Researcher: The target is a BP74 N-terminal domain-containing protein from Chitinophagaceae: MLKSFCVAFLLLLAFSCKKDNDPTPVHYRYYEVGMHRNSEEPGWKWQDTTFVVAVADSNTTLIAEINAQLQLPIAQRNKFVTGTLVAGDGGYNRNVSHRFKWHLKEDDWNLVQATIELSDGLPYTDVDVNNSYWMEKVKRFSPWSSYIKKEITP

The starting minibinder is: MEINAKAQVPEDIKKKLKEKLEELIKEGEDIEIETPDMKLYIDPKDEVALLELKDSKAIAEFLK

The predicted pose of the binder on its target:
């Protein structure tokens, strides 16, 4: 009986060290997301024009959907980005010099045919400026007029 | 309260999507439905409503 406790204790220590020090290496692909929206609207800012999403190389389904969009002329790219909001720029979500206060959860965003929201969803003007409302209440960002623009290296 | 809708569909379909979502919001119930092809979230208290439809089949099913 006492030997079983000692073995279990040692296994717990080894198990804890292993898990704590072994981050899951994920290779991401990064895509710039554009907006079809007319920039003549009041309140449109240059920071609203693009943002960046990331997807694991292992997500072959989403990568195939992205590649299908990239084969189309931009005017025909009509699948919208939607995903779960996470705080911080994730190390990649920027538009030129602007680092967003958010990014889309890498394993919880997708391309969809239709989105409807109560509020207009602009990357900077809405999600950065009203960050606590979006993060705490809305929790998901589905920017209408969004499209996959190109693959990038952040 | 204004509902913003965007879809690559004829304008009459877009109108039907908005009208059905507005009907669900007026019912005043919390709704959380998630399938591979659809997400529907309604929280009237926090003024959140979100509808996501993967493709034309999902749009047709939602409008039934």
């Amino acid at each position: 009986m006492l030997k079983s406790f000692c073995v279990a204790f040692l296994l717990l220590l080894a198990f804890s060290c292993k898990k704590d020090n072994d981050p899951t290496p994920v290779h991401y692909r990064y895509y710039e997301v554009g907006m079809h929206r007319n920039s003549e609207e009041p309140g449109w800012k240059w920071q609203d024009t693009t943002f960046v999403v990331a997807v694991a190389d292992s997500n072959t389904t989403l990568i195939a959907e992205i590649n299908a969009q990239l084969q189309l002329p931009i005017a025909q790219r009509n699948k919208f980005v939607t995903g779960t909001l996470v705080a911080g720029d994730g190390g990649y979500n920027r538009n030129v010099s602007h680092r967003f206060k958010w990014h889309l959860k890498e394993d919880d965003w997708n391309l969809v045919q239709a989105t409807i929201e109560l509020s207009d969803g602009l990357p900077y003007t809405d999600v950065d400026v009203n960050n606590s409302y979006w993060m705490e209440k809305v929790k998901r960002f589905s920017p209408w007029s969004s499209y996959i623009k190109k693959e990038i290296t952040p | 309260m204004e509902i913003n809708a965007k879809a690559q569909v004829p304008e009459d379909i877009k109108k039907k999507l908005k009208e059905k979502l507005e009907e669900l919001i007026k019912e005043g119930e919390d709704i959380e439905i998630e399938t591979p092809d659809m997400k529907l979230y309604i929280d009237p208290k926090d003024e959140v409503a979100l509808l996501e439809l993967k493709d034309s089949k999902a749009i047709a099913e939602f409008l039934k």

Modeller: Every structure and change in binding discussed here is computed, not measured.

Researcher: Binder residue E47, on strand 4, only grazes the target's L118 and Y133. Is E47D likely to gain or lose affinity?

Modeller: A gain is predicted, so this mutant becomes the parent. D47 brushes the same residues plus S119, and binder K6 gains a hydrogen bond to the backbone of target S142. The local contacts don't explain the improvement.

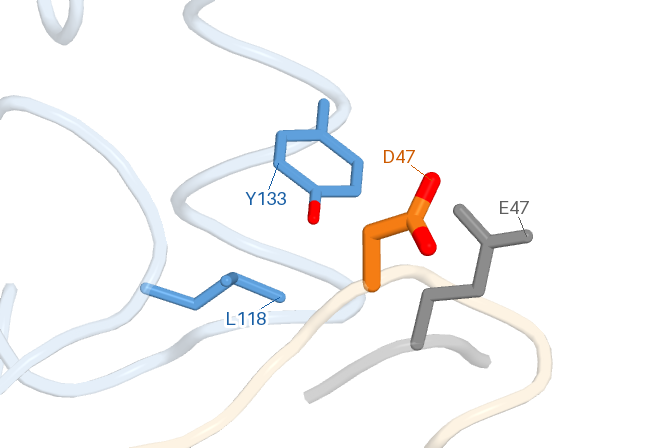
E47D near target L118 and Y133, with the old side chain gray, the new one orange and target residues blue. The close-ups each come from a single predicted structure, whose polar contacts are dashed; the description keeps to bonds found in a majority of the models.

Researcher: Binder L53, on strand 4, makes backbone hydrogen bonds with target Q113 and A114. Would L53W hurt binding?

Modeller: Yes, it's predicted to hurt badly, and L53 stays. The mutant cannot be placed reliably on the target. An indole is probably too bulky where the backbones pair so closely.

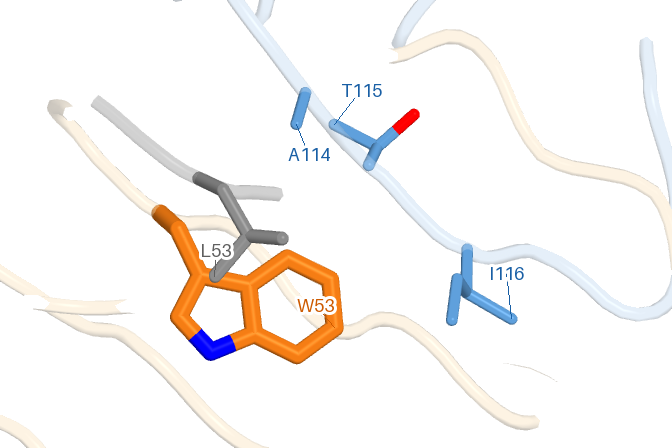
L53W beside target A114, T115 and I116.

Researcher: The binder's loop residue I3 rests on target I116, while its E52, on strand 4, hydrogen-bonds to T82 and forms a salt bridge with R140. Which way, if any, would I3V with E52K move binding?

Modeller: Sharply downward in the prediction, so neither is kept. No dependable complex emerges. Lysine could be repelled by target R140, but this mutant cannot separate the two mutations.

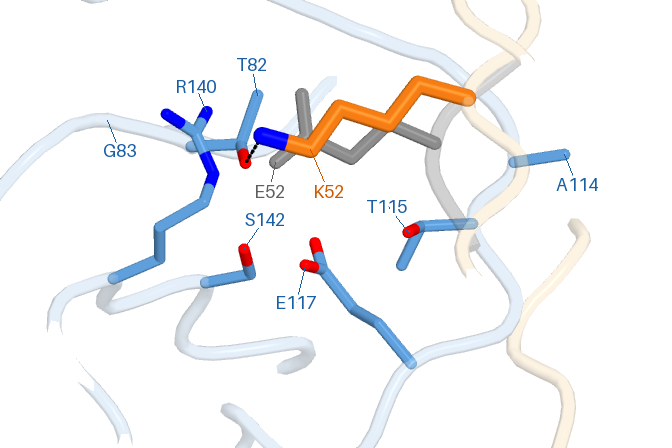
E52K among target residues including T82, R140 and S142.

Researcher: Suppose E52L alone replaced that partner of target T82 and R140. Would the binder be poorer?

Modeller: Yes, it's predicted to be much poorer, and E52 stays. Again there is no trustworthy bound structure. Even a neutral replacement fares badly, which suggests that the carboxylate's hydrogen bond and salt bridge matter.

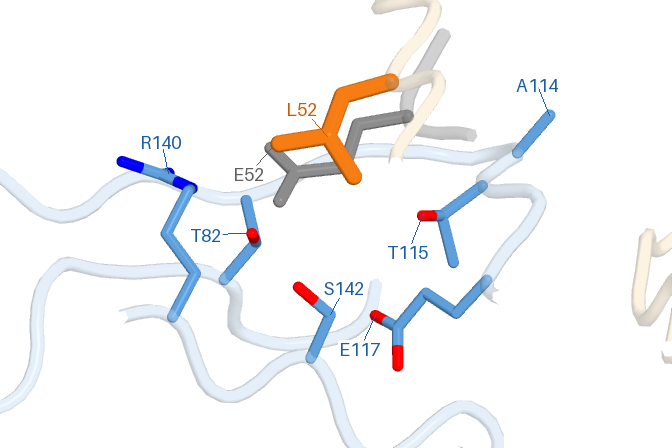
E52L with target T82, E117, R140 and S142.

Researcher: L21, on the binder's first helix, lies against target I116. Does L21F make the binder less effective?

Modeller: No, more effective by prediction, and F21 joins the parent. It still meets I116, and the larger ring may cover that hydrophobic side chain better. Elsewhere, binder N4 gains a hydrogen bond to the backbone of target S119, while K6 loses its bond to target S142.

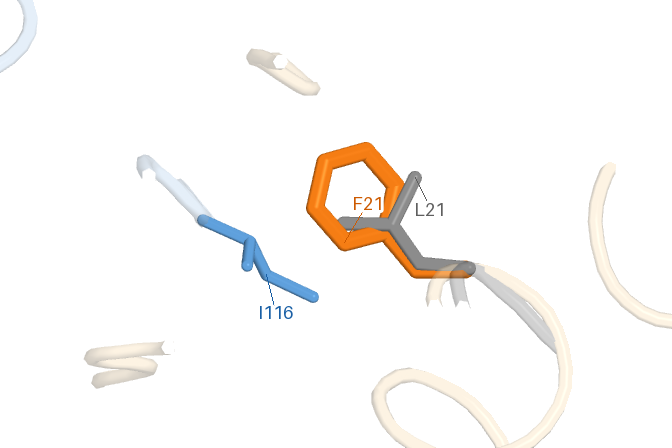
L21F next to target I116.

Researcher: With that ring on target I116, is F21Y likely to gain or lose affinity?

Modeller: It's expected to lose a great deal, so F21 remains. Tyrosine also contacts I116, though binder N4 loses its new bond. The added hydroxyl may be costly to bury in a spot that accepts nonpolar leucine and phenylalanine.

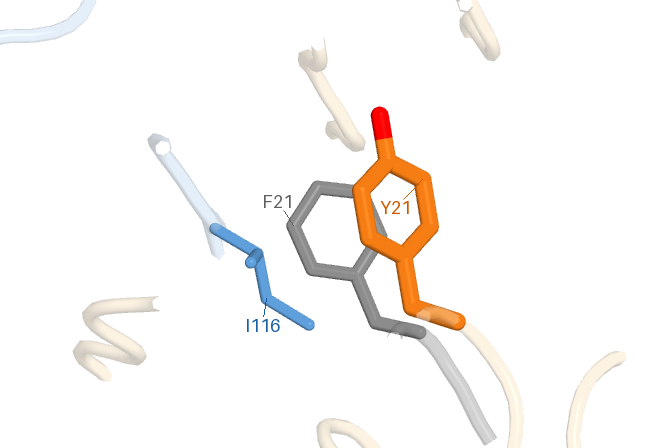
F21Y next to target I116.

Researcher: Binder Q8, in a loop, touches target N78 and has a backbone hydrogen bond with Q113. K18, on the binder's first helix, skims target I116. Would Q8G with K18I hurt?

Modeller: No, they're expected to help, and both carry forward. G8 pairs its backbone with target T115, while I18 still hardly reaches I116. Glycine may let the loop settle differently, but either mutation could be responsible.

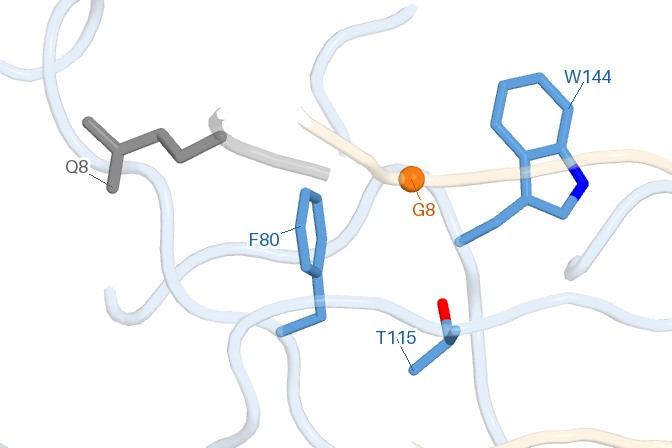
Q8G near target F80, T115 and W144, with the old binder laid onto the new pose.

Researcher: Binder A7, on strand 1, sits against target I116. In what direction would A7Y move binding?

Modeller: Downward, as modelled, so A7 stays. Tyrosine lies against target H36 and F80 instead, and binder L53 and I59 stop packing against target A114. Making room for the ring probably shifts the binder.

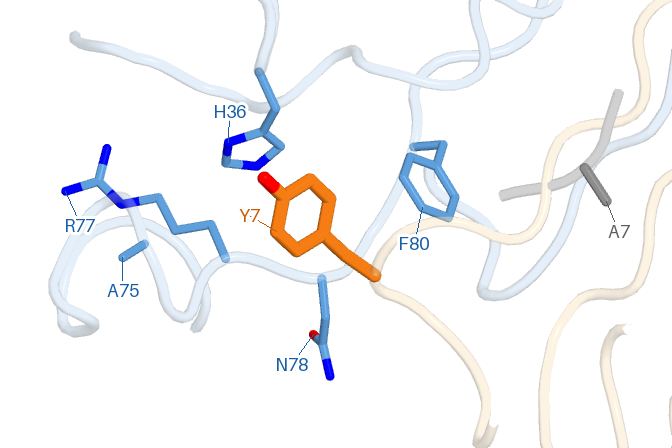
A7Y near target H36, N78 and F80, with the old binder superposed on the new pose.

Researcher: Suppose G8H replaced the glycine that pairs with target T115. Would that give a poorer binder?

Modeller: Yes, a poorer one by prediction, and the parent keeps G8. Histidine contacts target N78 and F80 and hydrogen-bonds with N78 and Q113, giving up T115. These richer contacts don't explain the decline.

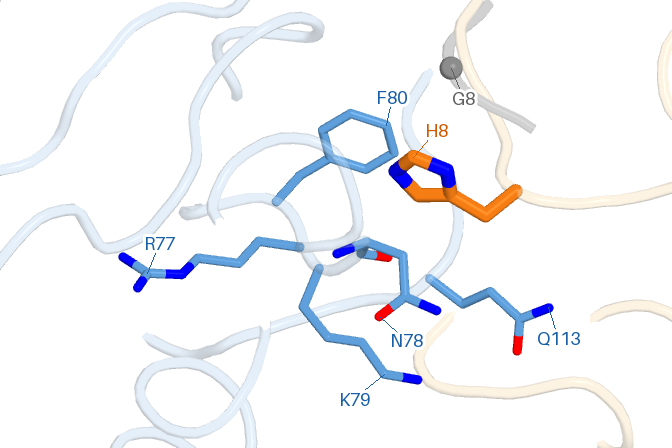
G8H near target N78, F80 and Q113, with the old binder overlaid on the new pose.

Researcher: In this parent, L53 leans on target A114 besides pairing with the backbone of Q113 and A114. Does L53N make the binder less effective?

Modeller: Yes, it's computed to be less effective, so leucine remains. Asparagine keeps the backbone bonds but loses the packing against A114, suggesting that a nonpolar side chain contributes here.

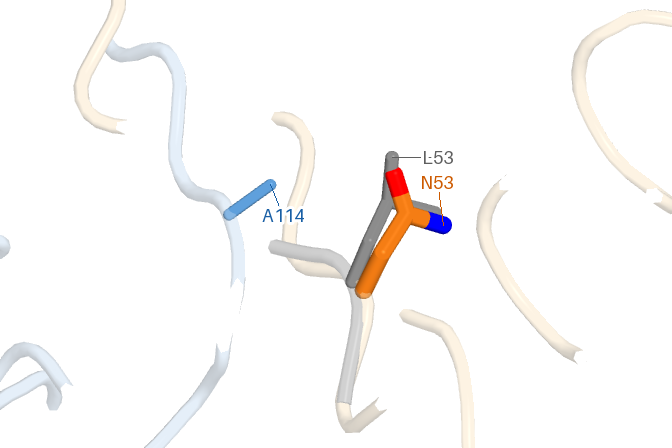
L53N beside target A114.

Researcher: Binder G8 pairs with target T115, D47 has a backbone hydrogen bond with target Y133, and L50, on strand 4, lightly touches target I116, V138 and R140. Are G8N, D47N and L50R together likely to gain or lose affinity?

Modeller: They're predicted to gain, and this becomes the parent. N8 rests on target N78 and bonds with Q113, while N47 only grazes L118 and Y133. R50 hydrogen-bonds to the backbone of target V138 and lies along R140 despite their like charges. Binder K6 also gains a salt bridge with target E117 and a bond to S142, and binder F21 reaches E117. The new bonds may outweigh the repulsion, though this mutant alone cannot credit any single mutation.

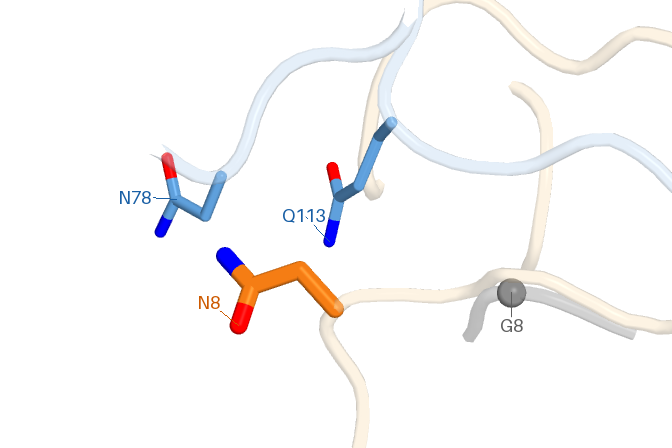
G8N near target N78 and Q113, with the old binder laid onto the new pose.

Researcher: Binder K54, in a loop, forms a salt bridge with target E65 and hydrogen bonds with N110 and the backbones of L111 and Q113. Would K54W hurt?

Modeller: Yes, severely in the prediction, so K54 stays. Tryptophan lies against target V112, but of those bonds only the one to Q113 survives. Hydrophobic contact apparently cannot replace what lysine's charged tip provides.

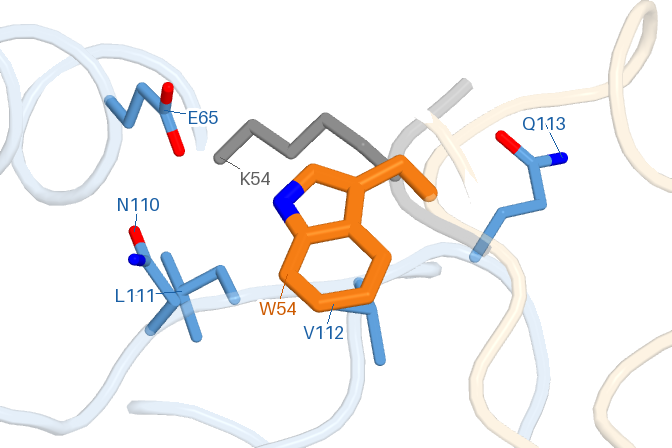
K54W among target E65, N110, L111, V112 and Q113.

Researcher: Binder A49, on strand 4, nestles against target L118 and pairs with its backbone. Which way would A49V move binding?

Modeller: Steeply downward, as modelled, and alanine is retained. Valine still touches L118 but loses the backbone hydrogen bond. Its branched side chain may hold the two chains apart.

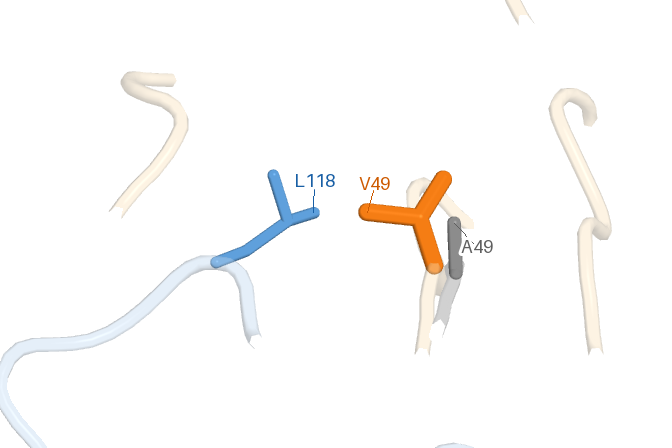
A49V beside target L118.

Researcher: Binder A7 now contacts target A114, N47 skims target L118 and Y133, and R50 engages target V138 and R140. Suppose A7F, N47D and R50L were present. Would the binder be poorer?

Modeller: Yes, far poorer by prediction, so none is kept. F7 meets target A114 and I116, D47 brushes the same neighbors, and L50 makes only glancing contacts, without the V138 bond. Binder K6 and F21 lose their interactions with target E117. Losing arginine or crowding position 7 could each contribute.

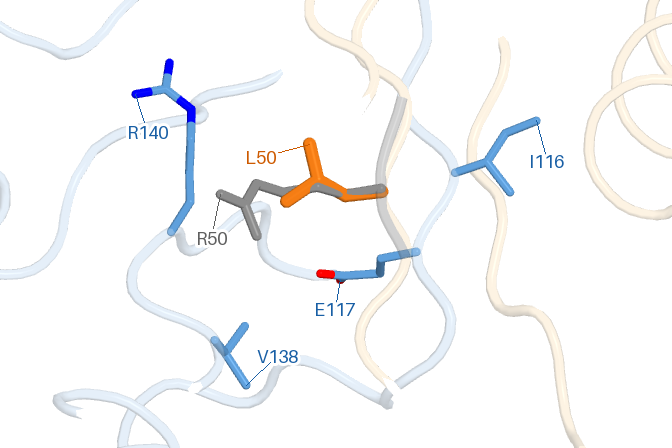
R50L near target I116, E117, V138 and R140.

Researcher: The parent's I3 now rests on target L118. Does I3V alone make it less effective?

Modeller: Yes, it's expected to be less effective, and I3 stays. Valine scarcely reaches L118, and binder I25 also stops packing there. The shorter side chain probably leaves that leucine less well covered.

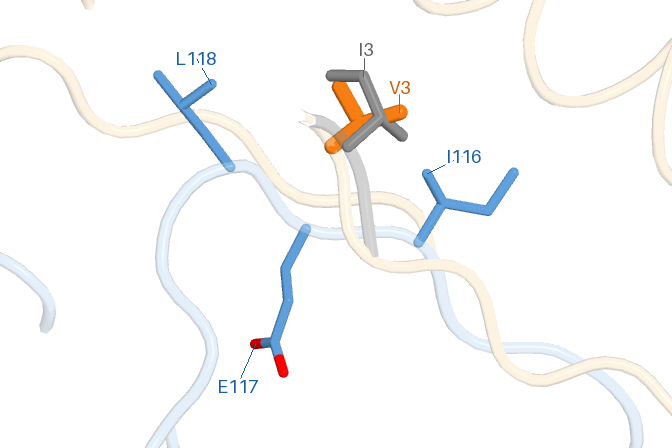
I3V near target I116, E117 and L118.

Researcher: Binder R50 bonds to the backbone of target V138 and lies along R140. Is R50I likely to gain or lose affinity?

Modeller: A large loss is predicted, so R50 remains. Isoleucine only brushes the target, and its side chain cannot donate that hydrogen bond. Binder K6 and F21 again lose their interactions with target E117. Arginine's reach and polar tip seem important in this parent.

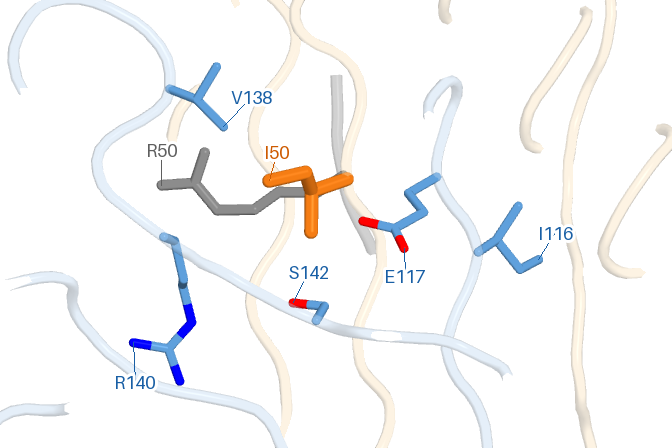
R50I near target E117, V138, R140 and S142.

Researcher: Binder N4, on strand 1, pairs with target E117 and touches D120. Binder N8 meets target N78 and Q113, and S56, on helix 2, bonds to Q113 through both backbone and side chain. Would N4K, N8G and S56D together hurt?

Modeller: Yes, they're predicted to hurt, and the parent stands. K4 adds a salt bridge with target D120, but G8 gives up N78, D56 loses the backbone bond with Q113, and binder K6 loses its bridge to target E117. The losses may outweigh the gain, though no mutation is isolated.

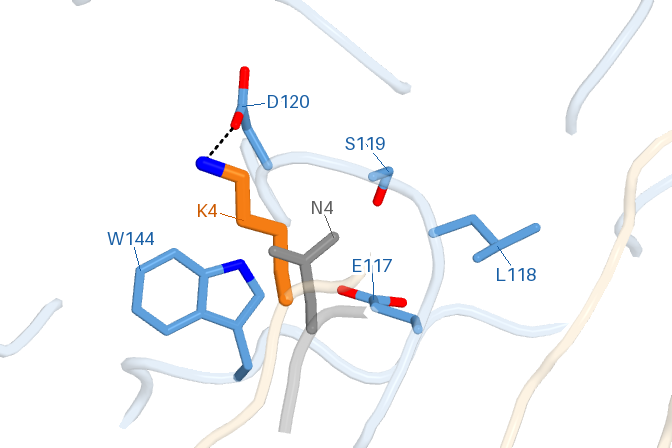
N4K near target E117, S119, D120 and W144.

Researcher: Which design is best overall?

Modeller: The one carrying Q8N, K18I, L21F, E47N and L50R, which is predicted to bind far better than the start: MEINAKANVPEDIKKKLIEKFEELIKEGEDIEIETPDMKLYIDPKDNVARLELKDSKAIAEFLK

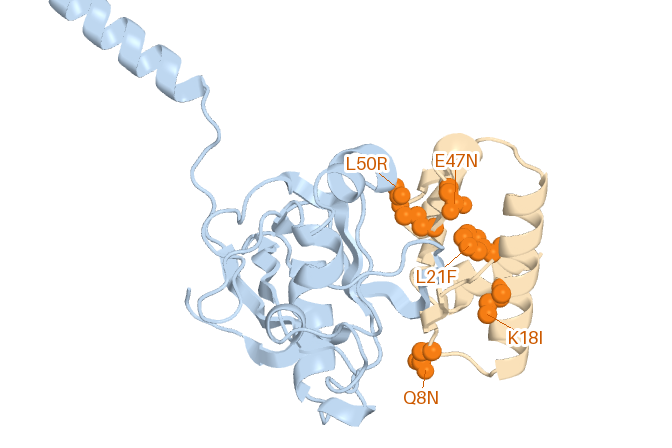
The final complex, with the target pale blue, the binder pale orange and side chains that differ from the start as orange spheres.

Researcher: What does this target want from a binder?

Modeller: The predictions favor binder strands 1 and 4 pairing with the target's backbone from Q113 to L118. They prefer alanine at binder positions 7 and 49 and leucine at 53, probably because space is tight. Nonpolar binder I3 and F21 cover target L118 and I116, respectively.

Around that core, they favor binder E52 facing target T82 and R140, binder K54 reaching target E65 and N110, and binder R50 bonding to target V138. They disfavor hydrophobic replacements for those charged residues, extra bulk at 7, 49 or 53, asparagine at 53, a hydroxyl on the ring at 21, and a shorter side chain at 3.